# Reading the interface: a minibinder for a GyrI-like protein

The target is a GyrI-like domain-containing protein from Gracilibacillus, possibly a single domain of it. Its binding site spans helices and strands that mix aromatic, aliphatic and charged side chains.

Target sequence: MEKIKLPEFHAIGITVESNWEGLHREMPLKWEHFKKRLPEIENRKTDVMMDISLYEENGVYTQFICVEMEGESQIPSDMKRITIPEKNYLYHLHNGKRENIANTFGAMYDYAKFNGLSAGKMKIDKGYTVEGKELEHHLYIELPWT

Starting minibinder, 71 residues: DEEEEESEEEILEEIEEALEELEELMAKYEATGFDKAAGRKLLNEFITETAGESKYLFFMIKFFLQYIENN

Computed backbone of the complex, before any changes:
Amino acid sequence: MEKIKLPEFHAIGITVESNWEGLHREMPLKWEHFKKRLPEIENRKTDVMMDISLYEENGVYTQFICVEMEGESQIPSDMKRITIPEKNYLYHLHNGKRENIANTFGAMYDYAKFNGLSAGKMKIDKGYTVEGKELEHHLYIELPWT
Amino acid sequence: DEEEEESEEEILEEIEEALEELEELMAKYEATGFDKAAGRKLLNEFITETAGESKYLFFMIKFFLQYIENN
Repeated sequence: MEKIKLPEFHAIGITVESNWEGLHREMPLKWEHFKKRLPEIENRKTDVMMDISLYEENGVYTQFICVEMEGESQIPSDMKRITIPEKNYLYHLHNGKRENIANTFGAMYDYAKFNGLSAGKMKIDKGYTVEGKELEHHLYIELPWT
Repeated sequence: DEEEEESEEEILEEIEEALEELEELMAKYEATGFDKAAGRKLLNEFITETAGESKYLFFMIKFFLQYIENN
């Protein structure tokens, strides 16, 4: 568990805005669609994709399925470019199966509470590959008041 | 490809099967009065019991944790 500051970065992808139930139904399909369209993002910095929880308001969640971009690029149809400002995060490297990512986030929330850190709602899950066989995920929980 | 490219209908069926298991977990969590510590224990048991059943469950498990911690 480590406090880290990430500089501003840019990402291209698709948003999913829904209530909690709709999020569960939409996210798997949207992921499959995004993976097929990844080659359209020619200036992508990496083929490693992210799931960013941007915010929640009144029970509506905004998720961003994306890849970090480098330089200027045209935005593919029905995709967005979003800029994430420089921020402080609680960081941890997840080594293991996707099934256990939730346990690692849980341990990060527990660490924040034990150490008096105020976790924000924004978080980053970086490590997704098209093949789905990755064992490393870089996990970030926003620390908005540090 | 081929070896693992599912149709939308197949994906939706797998999602529905996974949602049935998630609804059971939500009912157990609700029965605790939405107690976060109890919810975390229930989620850990659920992860163990459902390991390898569906490739879509891990999305749902991750969002369930988010629901526990943000509410």

Every structure and binding outcome here is computed, and none comes from measurement. In each round, a script makes substitutions in the template, meaning the best design so far.

## Round 1

Q: The binder changes leucine 19 to isoleucine and isoleucine 61 to phenylalanine. Leu19 rests on target His24 and Arg25, while Ile61 grazes target Glu99 and Ala102. What happens to binding?

A: Predicted binding goes up, and this variant becomes the template. Ile19 keeps only Arg25, and Phe61 settles against Glu99. Binder Asn44 also gains a hydrogen bond to target Asn103. The larger ring may fill spare room, though neither substitution is tested alone.

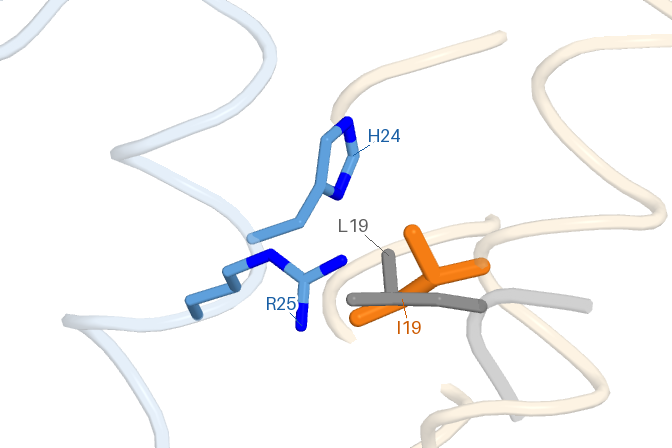
Leucine 19 to isoleucine, with the old side chain gray, the new one orange, and target His24 and Arg25 blue. In every panel, a dashed line is a polar contact in that particular model; the text goes by what most predictions agree on, which may be fewer bonds.

## Round 2

Q: Binder Phe58 touches target Arg98 and Tyr128, and binder Phe59 lies against target Met27, Pro28 and Trp31. Would changing phenylalanine 58 to histidine and phenylalanine 59 to tryptophan cost the binder grip?

A: No, its grip is predicted to tighten, and both substitutions carry forward. His58 keeps the same partners, while Trp59 adds target Asp51 and Tyr128. The broader indole plausibly spans more of the site, but the histidine may contribute too.

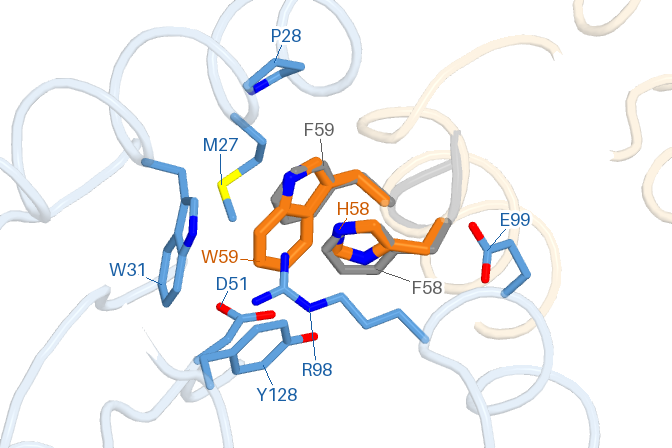
Phenylalanine 58 to histidine and phenylalanine 59 to tryptophan, near target Trp31, Asp51, Arg98 and Tyr128.

## Round 3

Q: Binder Ile47 skims target Glu99 and Asn103, and binder Leu65 nestles among target Ala102, Phe105, Gly106 and Tyr109. Do isoleucine 47 to threonine and leucine 65 to tyrosine tighten or loosen the modelled complex?

A: They loosen it greatly, so the template stays. Thr47 hydrogen bonds to Asn103, but Tyr65 loses Ala102, and the binder's first helix sheds contacts with target Leu29 and His33. A flat ring may fit this helical surface less well than branched leucine.

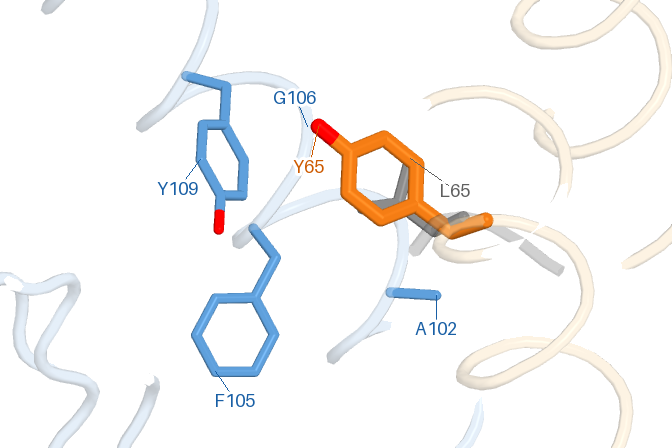
Leucine 65 to tyrosine, beside target Ala102, Phe105, Gly106 and Tyr109.

## Round 4

Q: Binder Tyr56 contacts target Pro28 and Glu32, hydrogen bonding to the latter, and Leu65 occupies the patch just described. What happens to binding with tyrosine 56 to asparagine and leucine 65 to phenylalanine?

A: It is expected to fall sharply, and both are dropped. Asn56 hardly reaches Pro28 and loses Glu32. Phe65, like tyrosine there, loses Ala102. This suggests that a ring suits position 65 poorly even without a hydroxyl, although shortening residue 56 could also explain the fall.

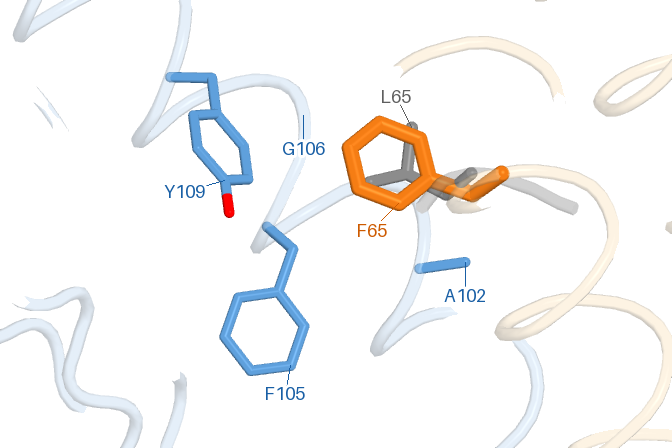
Leucine 65 to phenylalanine, beside target Ala102, Phe105, Gly106 and Tyr109.

## Round 5

Q: Binder His58 meets target Arg98 and Tyr128, and binder Tyr67 leans on target Trp20. Would histidine 58 to tryptophan and tyrosine 67 to isoleucine weaken the grip?

A: Yes, the predicted grip loosens, and the template stands. Trp58 adds target Glu99 and Ile67 retains Trp20, but binder Asn44 loses its bond to target Asn103 and binder Phe63 leaves target Met27. Extra bulk at 58 may shift the binder's seating.

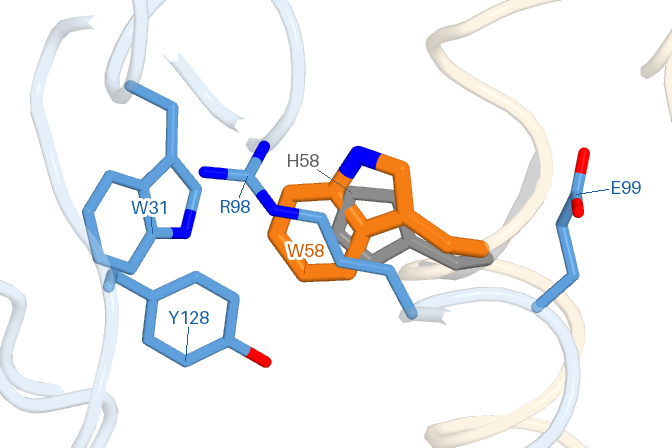
Histidine 58 to tryptophan, among target Trp31, Arg98, Glu99 and Tyr128.

## Round 6

Q: In the binder's first helix, Leu22 touches target His24 and Met26 touches target Trp20. Do leucine 22 to isoleucine and methionine 26 to phenylalanine tighten or loosen the complex?

A: Neither; modelled binding is about the same, and the template is retained. Each new residue keeps its predecessor's partner, so these positions may accept more than one hydrophobic shape.

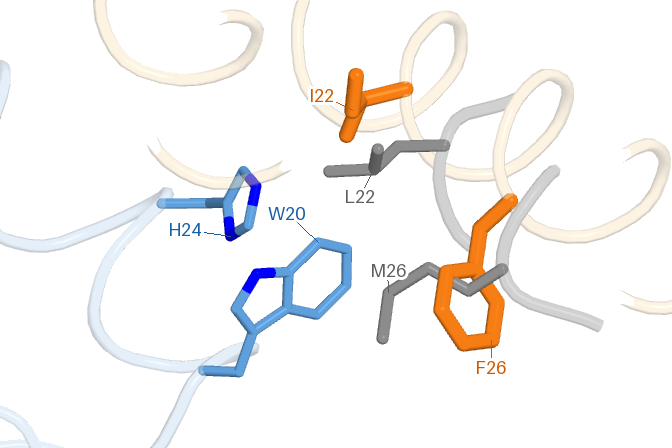
Leucine 22 to isoleucine and methionine 26 to phenylalanine, with target Trp20 and His24.

## Round 7

Q: Binder Asn44, in the second helix, hydrogen bonds to target Asn103, and binder Phe61 rests on target Glu99. What happens to binding with asparagine 44 to leucine and phenylalanine 61 to arginine?

A: It is predicted to stay roughly put, and neither is kept. Leu44 cannot form the hydrogen bond, while Arg61 lies along Glu99 without a salt bridge. A regained bond from the backbone of binder Gly52 to Glu99 may offset the loss.

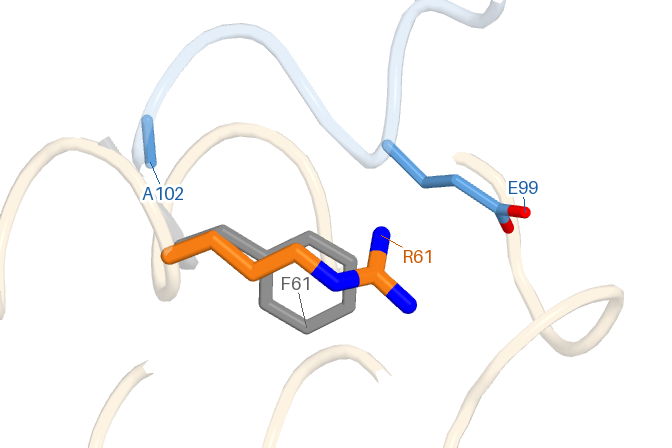
Phenylalanine 61 to arginine, near target Glu99 and Ala102.

## Round 8

Q: Binder Glu8 touches target Leu29 and hydrogen bonds to target His33, while binder Tyr56 engages target Pro28 and Glu32. Would a variant with glutamate 8 to serine and tyrosine 56 to leucine lose grip?

A: Yes, its computed grip loosens severely, and it is set aside. Ser8 has no stable partner, and Leu56 keeps only Pro28. Both replacements of Tyr56 lose Glu32 and accompany large declines, hinting that tyrosine's reach matters, though neither is isolated.

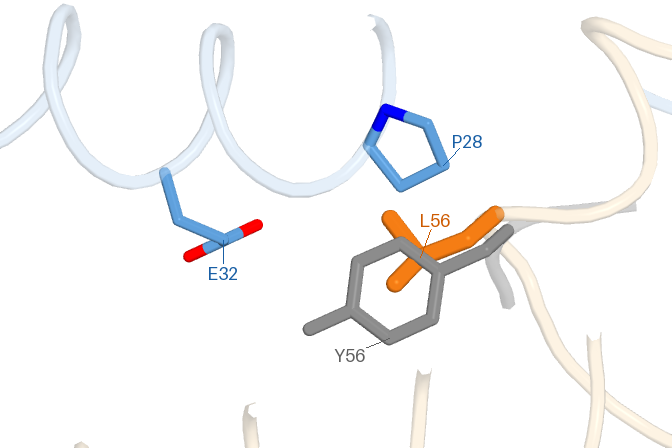
Tyrosine 56 to leucine, beside target Pro28 and Glu32.

## Round 9

Q: Late in the binder's third helix, Gln66 hydrogen bonds to target Lys123 and Tyr67 contacts target Trp20. Do glutamine 66 to methionine and tyrosine 67 to lysine tighten or loosen the modelled complex?

A: They tighten it, giving a new template. Met66 lies against Lys123, and Lys67 keeps Trp20 while hydrogen bonding to target Tyr61. Binder Asn70 gains a hydrogen bond to target Glu56 and contact with target Lys121. The flexible side chains may together help this end settle onto the target's strands.

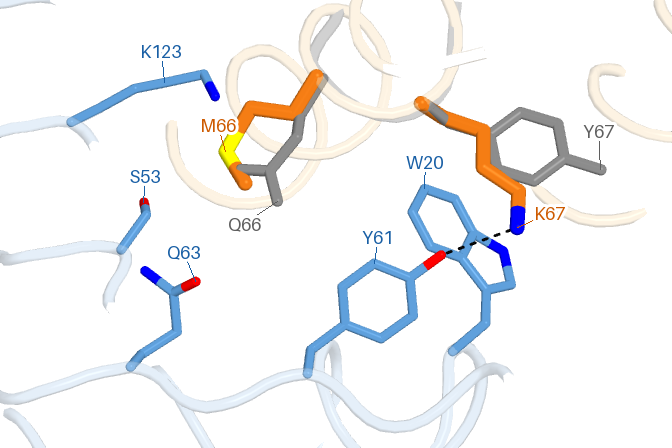
Glutamine 66 to methionine and tyrosine 67 to lysine, near target Trp20, Tyr61 and Lys123.

## Round 10

Q: Binder Leu12 sits against target Arg25 and Leu29, and binder Ile47 brushes target Glu99 and Asn103. What happens to binding with leucine 12 to isoleucine and isoleucine 47 to valine?

A: Predicted binding goes down, so the template holds. Ile12 loses Arg25, Val47 remains peripheral, and binder Lys67 loses its bond to target Tyr61. Branching nearer the backbone may limit the reach of residue 12.

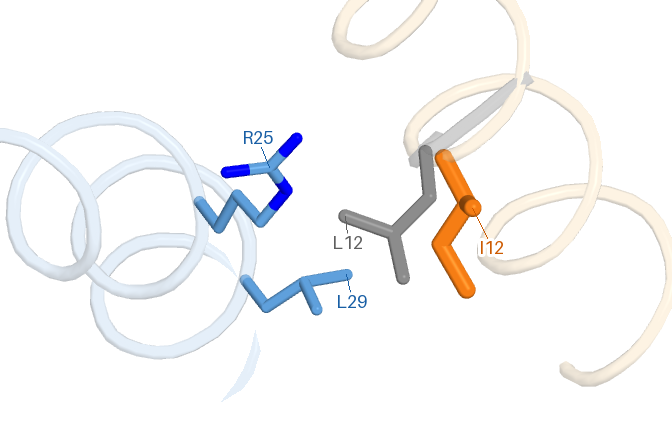
Leucine 12 to isoleucine, with target Arg25 and Leu29.

## Round 11

Q: Binder Asp1 has no lasting target contact, whereas binder Met60 presses on target His24. Would aspartate 1 to asparagine and methionine 60 to threonine reduce the grip?

A: Yes, it is expected to loosen, and both are discarded. Asn1 remains free, Thr60 scarcely meets His24, and binder Ile11 and Leu12 leave target Leu29. The shorter side chain at 60 seems the likelier cause, since residue 1 lies outside the interface.

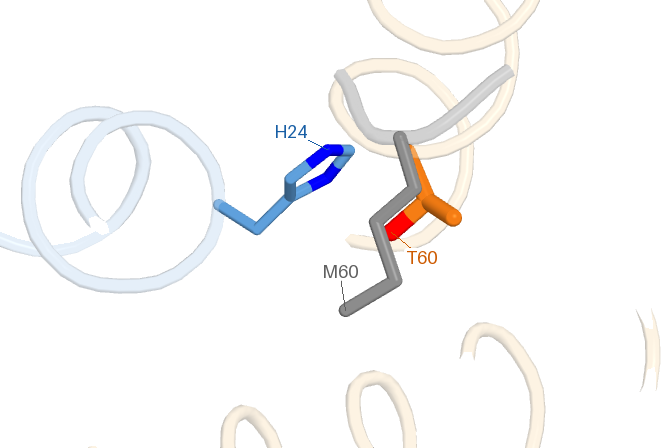
Methionine 60 to threonine, beside target His24.

## Round 12

Q: Binder Lys62 forms salt bridges with target Asp51 and Asp125, hydrogen bonds to target Tyr128 and touches target Phe105. Binder Glu69 rests on target Tyr109, near the like charge of target Asp110. Do lysine 62 to methionine and glutamate 69 to valine tighten or loosen the complex?

A: They loosen the modelled complex and are not kept. Met62 contacts target Ile101, Ala102 and Phe105, and Val69 retains Tyr109. Added hydrophobic contact probably cannot replace a positive charge paired with two aspartates.

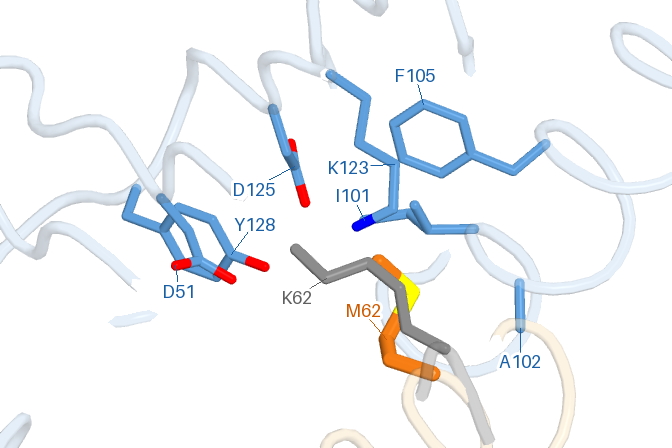
Lysine 62 to methionine, among target Asp51, Phe105, Asp125 and Tyr128.

## Round 13

Q: Binder Phe61 contacts target Glu99. Binder Asn70 hydrogen bonds to target Glu56 and Lys123 and touches target Lys121. What happens to binding with phenylalanine 61 to leucine and asparagine 70 to lysine?

A: It is predicted to drop, leaving the template in place. Leu61 keeps Glu99. Lys70 forms a salt bridge with Glu56 but loses both target lysines. A neutral amide may suit this patch of mixed charges better than another cation.

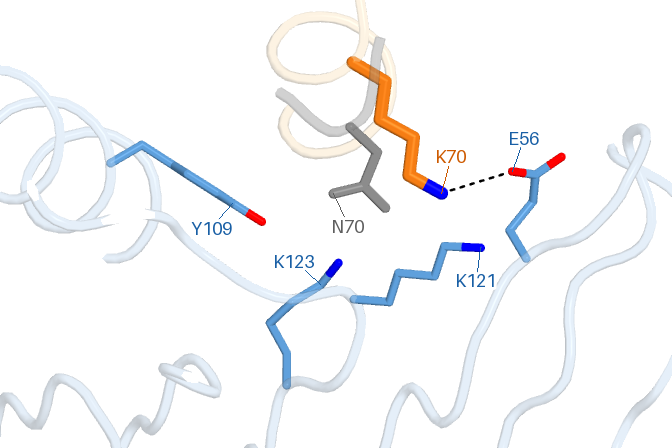
Asparagine 70 to lysine, near target Glu56, Lys121 and Lys123.

## Round 14

Q: Binder Arg40 lies on target Gly106, hydrogen bonds to its backbone and forms a salt bridge with target Asp110. Binder Glu69 touches target Tyr109. Would arginine 40 to tyrosine and glutamate 69 to arginine cost grip?

A: Yes, the predicted grip loosens greatly, and the pair is rejected. Tyr40 only grazes Gly106, while Arg69 keeps Tyr109 without pairing with Asp110. Losing the polar anchor at 40 is a plausible cause, though position 69 may share the blame.

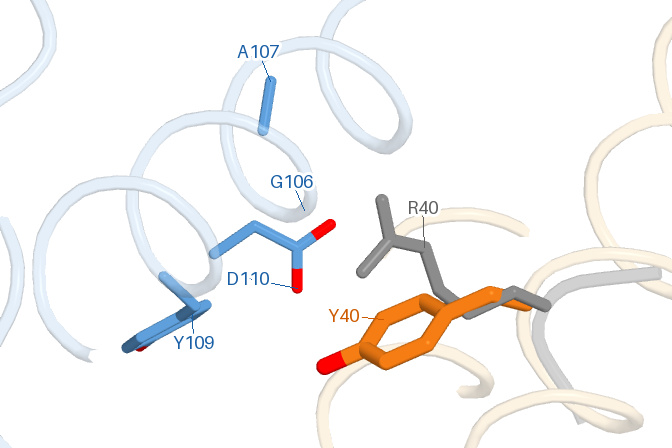
Arginine 40 to tyrosine, near target Gly106, Tyr109 and Asp110.

## Round 15

Q: Binder Met60 touches target His24, and binder Lys67 engages target Trp20 and Tyr61. Do methionine 60 to phenylalanine and lysine 67 to glutamate tighten or loosen the modelled complex?

A: They loosen it, so the template remains. Both new residues preserve the old contacts, which therefore do not explain the result. Binder Asn70 does lose target Glu56 and Lys121, perhaps an indirect effect of the nearby charge reversal.

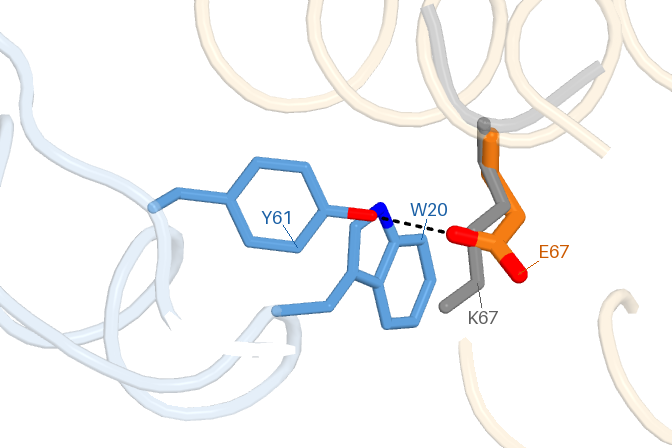
Lysine 67 to glutamate, with target Trp20 and Tyr61.

## Round 16

Q: Binder Leu12 contacts target Arg25 and Leu29, and binder Glu69 sits on target Tyr109 near Asp110. What happens to binding with leucine 12 to isoleucine and glutamate 69 to serine?

A: Computed binding goes down, and neither carries forward. Ile12 again loses Arg25 and now only skims Leu29, while Ser69 keeps Tyr109. Binder Lys67 and Asn70 lose their bonds to target Tyr61 and Glu56. These losses may outweigh any relief of charge repulsion.

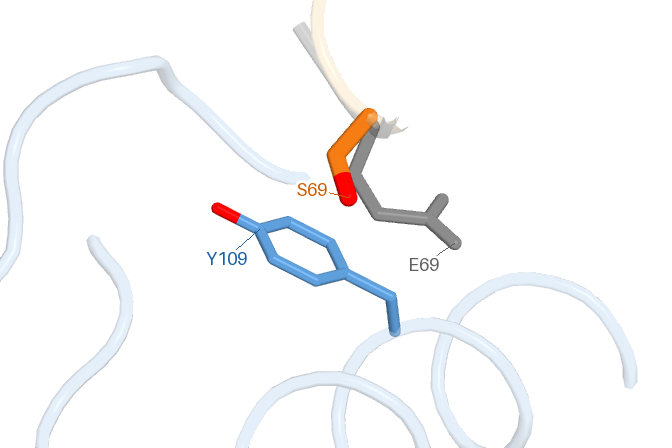
Glutamate 69 to serine, beside target Tyr109.

## The final design

The best design comes from round 9 and is predicted to bind far better than the start. It carries leucine 19 to isoleucine, phenylalanine 58 to histidine, phenylalanine 59 to tryptophan, isoleucine 61 to phenylalanine, glutamine 66 to methionine and tyrosine 67 to lysine. Its interface is modelled with confidence.

Final sequence: DEEEEESEEEILEEIEEAIEELEELMAKYEATGFDKAAGRKLLNEFITETAGESKYLHWMFKFFLMKIENN

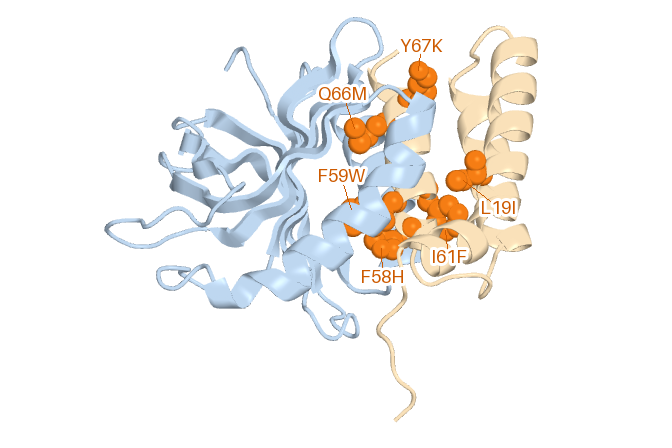
The final complex, with the target pale blue, the binder pale orange and side chains that differ from the start as orange spheres.

## What this target wants

Substitutions come in pairs, so individual preferences are inferences. The predictions favor an interface carried by the binder's third helix. Aromatic Tyr56, Trp59 and Phe63 cover the target's helical stretch from Trp20 to Glu32, with Met60 on target His24. Positive Lys62 pairs with target Asp51 and Asp125, and aliphatic Leu65 fits beside target Ala102. Toward the helix's end, flexible Met66 and Lys67 and neutral Asn70 meet the target's strands.

Elsewhere, the predictions favor binder Arg40 facing target Asp110 and binder Leu12 reaching target Arg25, while binder positions 22 and 26 appear to tolerate other hydrophobic residues.

In the binder, they disfavor rings at 65, smaller residues at 56, tryptophan at 58, lysine at 70, glutamate at 67 and loss of positive charge at 40 or 62. Removing an apparent charge clash is no guarantee either: every variant that replaces binder Glu69 has weaker predicted binding.